# Side-chain replacements in a nanobody against a RelE/ParE family toxin

A phenylalanine on a loop of the target stood out at this binding site, surrounded by side chains from the nanobody's CDR1, CDR3 and framework. The target was a type II toxin-antitoxin system RelE/ParE family toxin from an unclassified Zunongwangia. All structures and binding effects described here were computed, and none was measured.

Target sequence: MAFKILITTEAKVDIAEGVEWYEDKSAGLGEKFLQDLDLQLNYISRFPEHFQTRDTGFREIGLDKFPYVIVYVFKSNNVIILAVFNTYQDPTKKP

Starting nanobody (VHH, 118 residues): QVQLQESGGGLVQAGGSLRLSCAGSGRFSGIAILAWFRQAPGKEREFVSSIRWSGSSTVYRDSVKGRFTIARDNAANAVYLQMNSLKPEDTAVYYCAAFDRALRKAYWGQGTQVTVSS

Backbone model:
């Protein structure tokens, strides 16, 4: 059973900015970013509480191939995506 | 490294109002989301409301939508929760939370008690 994903306006902007940034770096890279994002959204739609107990507040899942995290909450049987953040503070400093 | 301190809780009759404040100190450069959570005795901590540090996106749990308003003051490293039309089921310890995007870490305040008498 999959729960409904609700993406906030600010999270939609986060996603669009990520797609645009990667597509500008290389044609087709924005699509790969979206594919990775969709994979993680599909996972948390089925297992929203897998990695943390429901008493921990914010929940997050990282993208597999891109340095981004999805920050969400799970309430009333909906997954609410609060943000999709790049994990670098400074793009000149690599992990 | 971020410290959060809630204030403004107390005892109020049903239908009344309270305004919670959360003062932050320390380094806020990575903070991206501010939120209020609450926990009633014998229950799990639950999400109440959140606001982005930048932008205008706010989120409310359904049971408080229209009654509670979250606001922020970035210059003061502060977040507020205006609570109107309070009900006994709003009785809980209210926690301020801040999510640091770079560290992938949430900071929590100590909580402030809100008690709504019928």
């Amino acid at each position: 059973m999959a729960f409904k994903i609700l993406i906030t306006t600010e999270a939609k902007v986060d996603i669009a900015e990520g797609v645009e940034w990667y597509e500008d770096k290389s044609a087709g890279l924005g699509e790969k970013f979206l594919q990775d994002l969709d994979l993680q959204l599909n996972y948390i739609s089925r297992f929203p509480e897998h990695f943390q107990t429901r008493d921990t507040g914010f929940r997050e899942i990282g993208l597999d191939k891109f340095p981004y995290v999805i920050v969400y909450v799970f309430k009333s049987n909906n997954v609410i995506i609060l943000a999709v953040f790049n994990t670098y503070q400074d793009p000149t400093k690599k992990p | 490294q971020v410290q959060l301190q809630e204030s403004g809780g107390g005892l109020v009759q049903a239908g009344g109002s309270l305004r919670l404040s959360c003062a932050g100190s320390g380094r806020f450069s990575g903070i991206a989301i501010l939120a209020w959570f609450r926990q009633a005795p014998g229950k799990e901590r639950e999400f109440v409301s959140s606001i982005r540090w930048s932008g205008s996106s706010t989120v409310y749990r359904d049971s408080v939508k229209g009654r509670f308003t979250i606001a922020r003051d970035n210059a003061a490293n502060a977040v507020y929760l205006q609570m109107n039309s309070l009900k006994p089921e709003d009785t809980a310890v209210y926690y301020c939370a801040a999510f640091d995007r770079a560290l992938r870490k949430a900071y929590w305040g100590q909580g402030t008690q809100v008690t709504v008498s019928s």

Numbering runs sequentially along each chain and follows no antibody scheme. The loop phenylalanine, target F58, lay against binder I33, A35, F37, F99 and A106. Target strand residues V71, L82 and F85 extended this nonpolar surface, while target D14, K75 and E60 formed salt bridges with binder R52, D62 and R104, respectively. Each trial made one replacement in the working design, meaning the best design up to that point, and was judged against it.

## Trial 1: R101S

The prediction for R101S, in CDR3, was a setback. The arginine had rested against target F85 and hydrogen-bonded to the backbone of target N86. With serine, the nanobody could not be placed reliably on the target, so the new contacts were unknown. Serine was probably too short to reach that backbone, and R101 stayed.

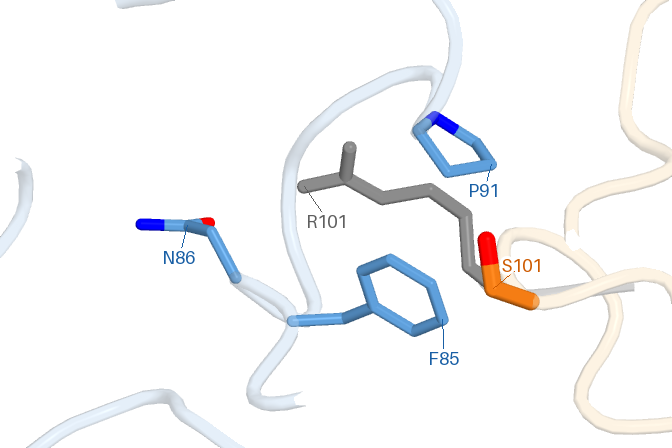
R101S is shown with the old side chain in gray, the new one in orange, and target F85, N86 and P91 in blue. Dashes in these pictures mark polar contacts in a single prediction; the text follows the consensus of the predictions, so the two can differ.

## Trial 2: S57Y

S57Y, in CDR2, was expected to weaken binding. The serine had touched the target's helical E10 and formed a backbone hydrogen bond to it. Tyrosine spread across target T8, T9 and E10, but that bond disappeared. The broader contact apparently did not repay the cost of accommodating a bulky ring, and the replacement was dropped.

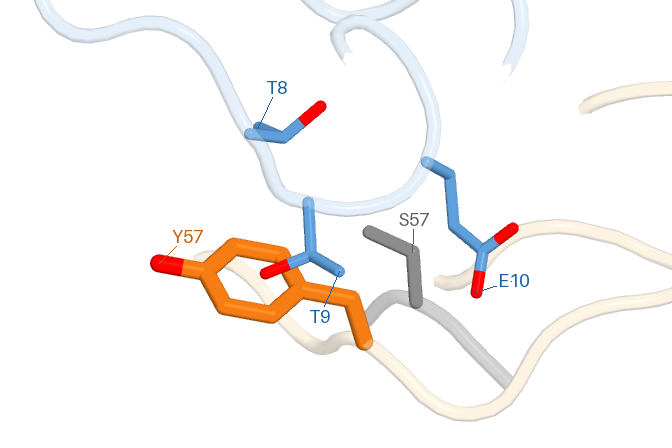
S57Y is shown beside target T8, T9 and E10.

## Trial 3: F99L

Once F99L was made in CDR3, the modelled interaction with the target was undermined. The phenylalanine had sat among target F58, V71 and F85, whereas leucine met only T56 and F58. Binder W108 gained a hydrogen bond to the backbone of target D55, and binder R104 lost contact with target V69. Although also nonpolar, leucine seemed to lack the reach and flat face needed to span this patch. F99 stayed.

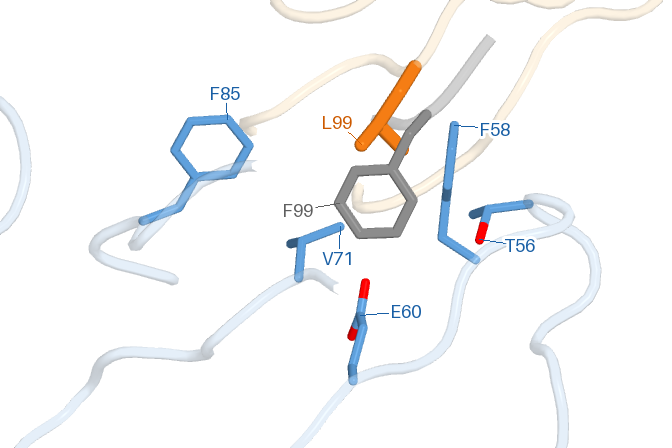
F99L is shown among target T56, F58, E60, V71 and F85.

## Trial 4: I33R

Against the working design, the I33R variant was predicted to bind far more weakly. This CDR1 isoleucine had nestled against target F58, L82 and F85, and the variant yielded no trustworthy binding arrangement. A likely reason was that a long, charged side chain would have to shed water to enter a nonpolar cluster that offered it little in return.

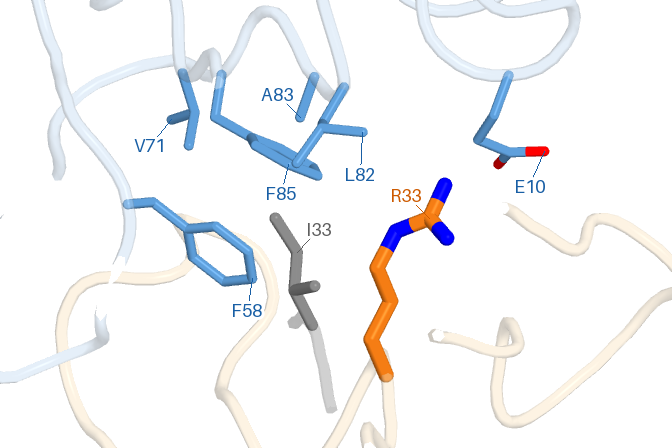
I33R is shown with nearby target residues, including F58, V71, L82 and F85.

## Trial 5: S57I

S57I left the nanobody about as good a binder in the prediction. Isoleucine touched target T9 and E10 but lacked the serine's backbone hydrogen bond to E10. Binder S56 also lost its bond to E10, and binder I33 and V59 parted from target L82 and I80, respectively. These losses did not explain the level result, although they suggested that the missing bond alone had not caused the S57Y setback. The working design kept serine.

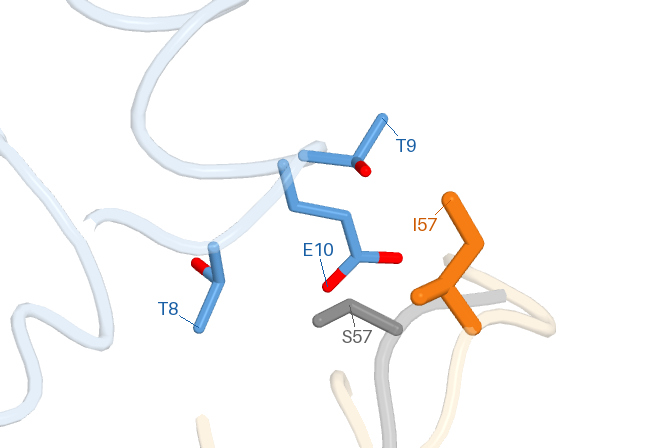
S57I is shown next to target T8, T9 and E10.

## Trial 6: R104E

Computed binding after R104E remained comparable. The CDR3 arginine had lain against target V69 and E60, forming a salt bridge with the latter. Glutamate gave up those contacts and put a negative charge near E60, which would ordinarily be unfavorable. The contacts did not account for this tolerance, though water may have screened the charges. The replacement was not carried forward.

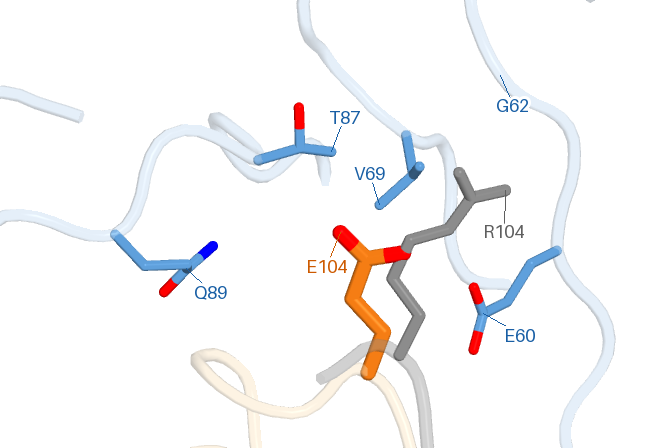
R104E is shown with target E60, G62, V69, T87 and Q89.

## Trial 7: A35V

A35V, in CDR1, amounted to a large predicted setback. The alanine's methyl group had been in direct contact with target F58, and with valine no dependable model of the complex emerged. Valine adds little bulk but branches close to the backbone, so the space beside F58 was probably too tight for it.

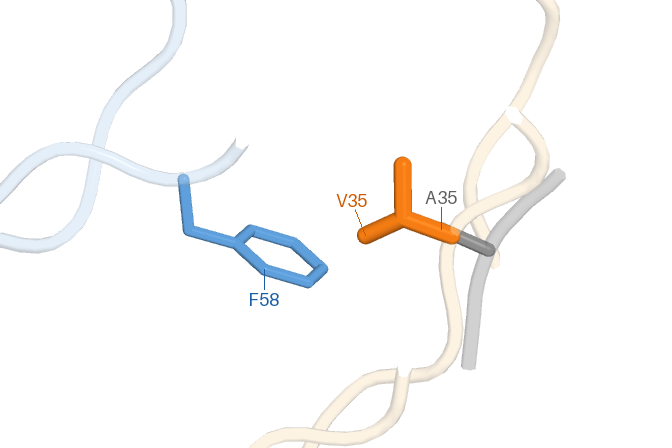
A35V is laid onto the earlier design's pose beside target F58.

## Trial 8: I33T

I33T was expected to weaken binding severely. Where isoleucine had joined target F58, L82 and F85, the threonine variant had no well-defined placement. Threonine keeps the branching of isoleucine but is shorter and carries a hydroxyl. Together with I33R, this suggested that the position needed a well-fitting nonpolar side chain, and that merely avoiding charge was not enough. The starting sequence remained the working design.

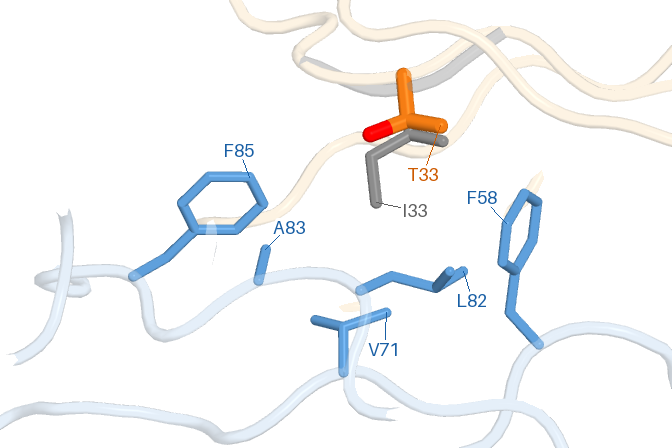
I33T is overlaid on the earlier design's pose with target F58, V71, L82, A83 and F85.

## Trial 9: F99Y

Once F99Y was made, the predicted interaction was greatly strengthened. Tyrosine preserved the ring's contacts with target F58, V71 and F85, and it also reached E60, on a target strand, and hydrogen-bonded to it. The two side chains differ only by a hydroxyl, so the gain plausibly came from pairing that group with a carboxylate at the edge of the nonpolar patch while keeping the aromatic fit. F99Y entered the working design.

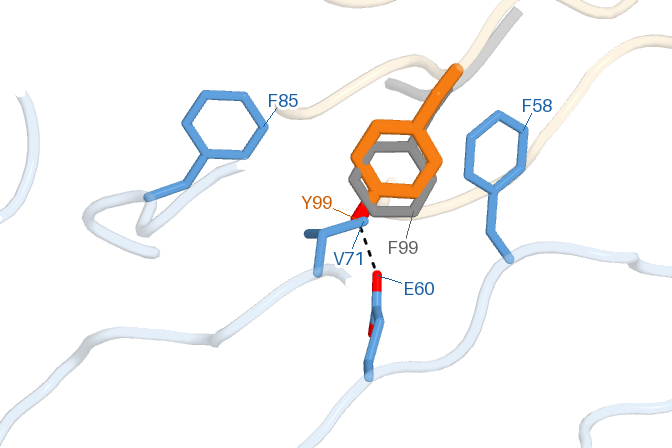
F99Y is shown among target F58, E60, V71 and F85.

## Trial 10: A106Q

Compared with the working design, the A106Q variant was computed to bind more tightly. This CDR3 alanine had simply touched target F58, while glutamine kept that contact and hydrogen-bonded to the F58 backbone. Its longer, polar side chain probably helped secure the target loop.

Elsewhere, binder E44 gained a salt bridge with target K75, and binder R45 a backbone hydrogen bond to target T56. The bond from binder R101 to the target N86 backbone, seen in the starting design, also reappeared. These shifts may have contributed to the gain. A106Q was carried forward alongside F99Y.

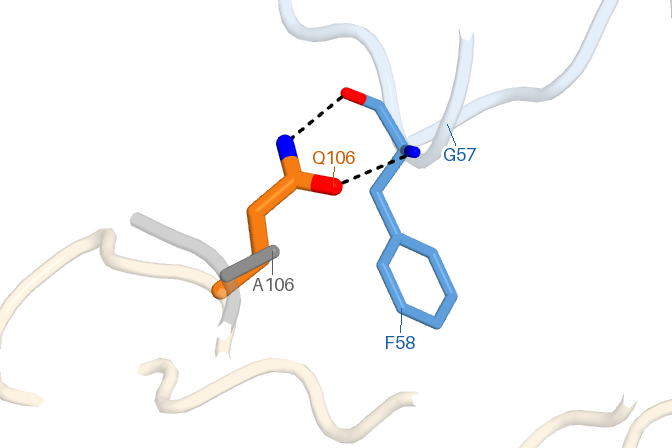
A106Q is shown beside target G57 and F58.

## Trial 11: S29D

S29D, in CDR1, left the nanobody's predicted binding about equally good. Neither serine nor aspartate made lasting contact with the target. The added negative charge presumably stayed in water, without a partner close enough to matter, and the replacement was not kept.

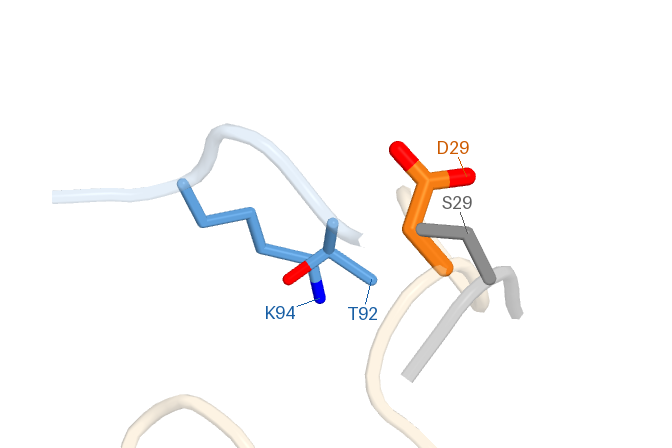
S29D is shown with target T92 and K94.

## Trial 12: R101S with Y99 and Q106 present

Modelled binding deteriorated after R101S was repeated in the updated working design. This time the complex could be interpreted: serine still touched target F85 but made no hydrogen bond to the N86 backbone. The links from binder E44 to target K75 and from binder R45 to target T56 also vanished. Y99 and Q106 had apparently not made the arginine dispensable, and it stayed.

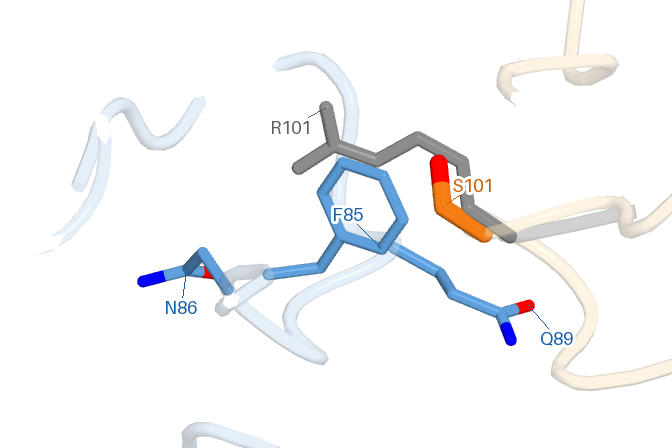
R101S is shown near target F85, N86 and Q89.

## Trial 13: R101A

The computed result for R101A was a setback. Like serine, alanine retained contact with target F85 and lost the bond to the N86 backbone, and the same framework links through binder E44 and R45 disappeared. A small polar residue and a small nonpolar one had thus fared alike, which pointed to the arginine's length and hydrogen-bonding tip as its useful features.

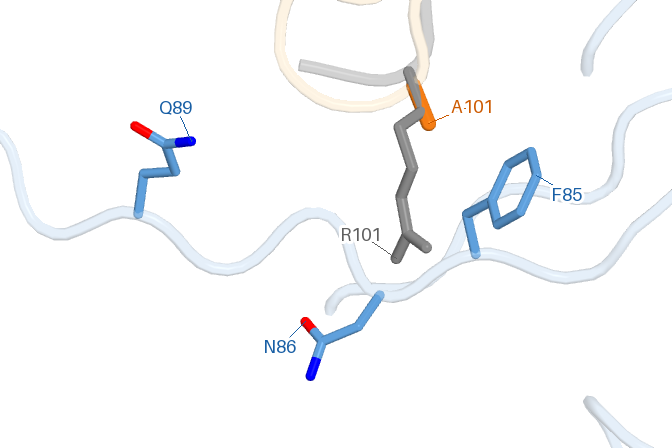
R101A is shown near target F85, N86 and Q89.

## Trial 14: S54R

S54R, in CDR2, was expected to leave binding much as it was. The serine had only grazed target E10, and arginine found no consistent partner. An acidic residue in the neighborhood was not enough to produce a salt bridge, perhaps because the flexible side chain pointed into solvent. S54 was retained.

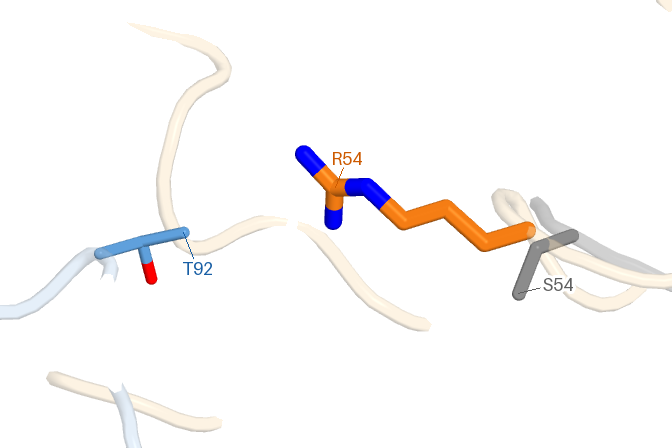
S54R is shown with target T92.

## Trial 15: A102R

Once A102R was made in CDR3, the modelled interaction was preserved at about the level of the working design. Alanine and arginine both leaned on target P91, and the new charged group added no polar contact. The position seemed to have room for a long side chain without rewarding it, so alanine stayed.

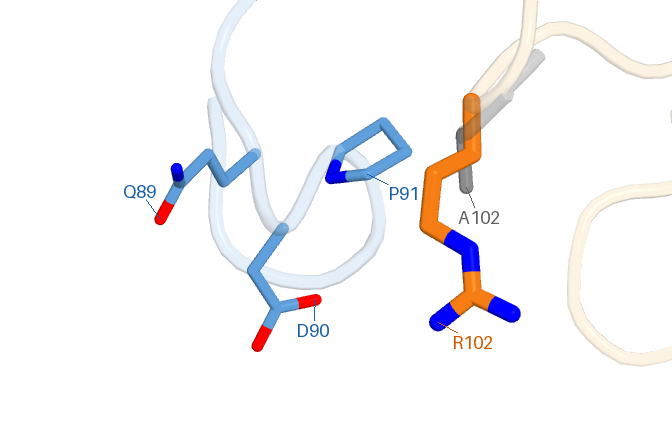
A102R is shown alongside target Q89, D90 and P91.

## Trial 16: A97N

Relative to the working design, the A97N variant was predicted to bind more weakly. Both residues touched target F58 from the base of CDR3. Binder R101 gained contact with target P91, and binder Q106 with target G57, but target K75 lost its salt bridge to binder E44 and its contact with binder E46. A larger, polar amide beside the F58 ring may have nudged the nanobody into a poorer fit. The replacement was dropped.

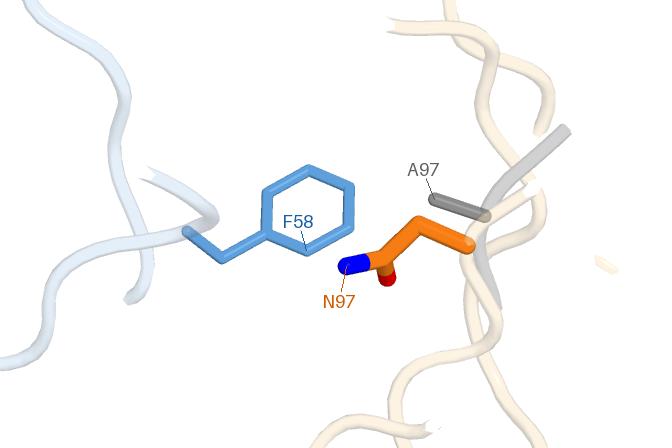
A97N is shown beside target F58.

## Trial 17: Y99F

Y99F left the nanobody a weaker binder in the prediction. The restored phenylalanine still met target F58, V71 and F85, but it neither touched nor hydrogen-bonded to E60. The salt bridge between binder E44 and target K75 was lost as well. This reversal supported the inference that the tyrosine hydroxyl mattered even with Q106 present, and Y99 stayed.

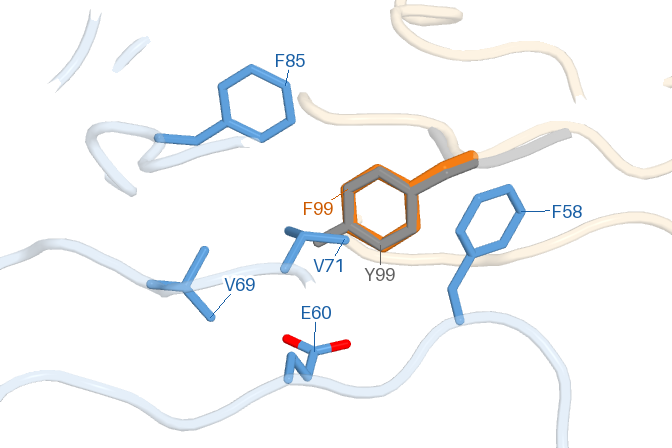
Y99F is shown among target F58, E60, V69, V71 and F85.

## Trial 18: S50E

Predicted binding after S50E, in CDR2, deteriorated sharply. The serine had made only glancing contact with target L82, yet the glutamate variant could not be positioned with any certainty. The larger, charged side chain probably had neither room nor a compensating partner near target L82 and F58. A sparse contact had therefore not meant a freely changeable position, and serine was kept.

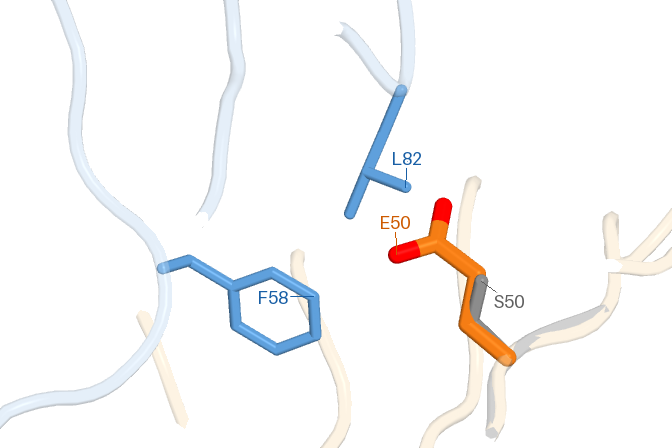
S50E is superimposed on the earlier design's pose with target F58 and L82.

## The resulting design: F99Y and A106Q

The best design overall carried F99Y and A106Q, both in CDR3. It was predicted to bind far better than the starting nanobody, and its interface was modelled with confidence.

Final sequence: QVQLQESGGGLVQAGGSLRLSCAGSGRFSGIAILAWFRQAPGKEREFVSSIRWSGSSTVYRDSVKGRFTIARDNAANAVYLQMNSLKPEDTAVYYCAAYDRALRKQYWGQGTQVTVSS

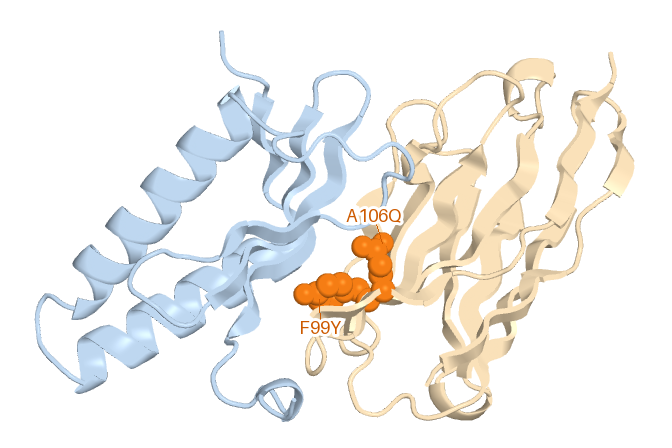
The whole final complex is shown with the target in pale blue, the binder in pale orange, and the F99Y and A106Q side chains as orange spheres.

## What this target wanted from a binder

The predictions favored a close nonpolar fit around target F58, V71, L82 and F85. On the binder, that meant a hydrophobic isoleucine at 33, small alanines at 35 and 97, a small serine at 50 and an aromatic ring at 99. Binder F37, F47, R52 and V59 also lined the interface, with R52 paired to target D14, but their importance went untested.

The favored polar groups added a hydrogen bond while preserving existing packing: tyrosine at 99 reached target E60, and glutamine at 106 reached the target F58 backbone. Arginine at 101, long enough to bond to the target N86 backbone, was preferred over serine or alanine. The charge changes tried at binder 29, 54, 102 and 104 made little predicted difference, and position 57 tolerated isoleucine but was worse with tyrosine.

Above all, the predictions argued against charged or polar residues at 33, added bulk at 35 and a long acidic side chain at 50. Less severely, they disfavored an amide at 97, loss of the ring or its hydroxyl at 99, and a short side chain at 101.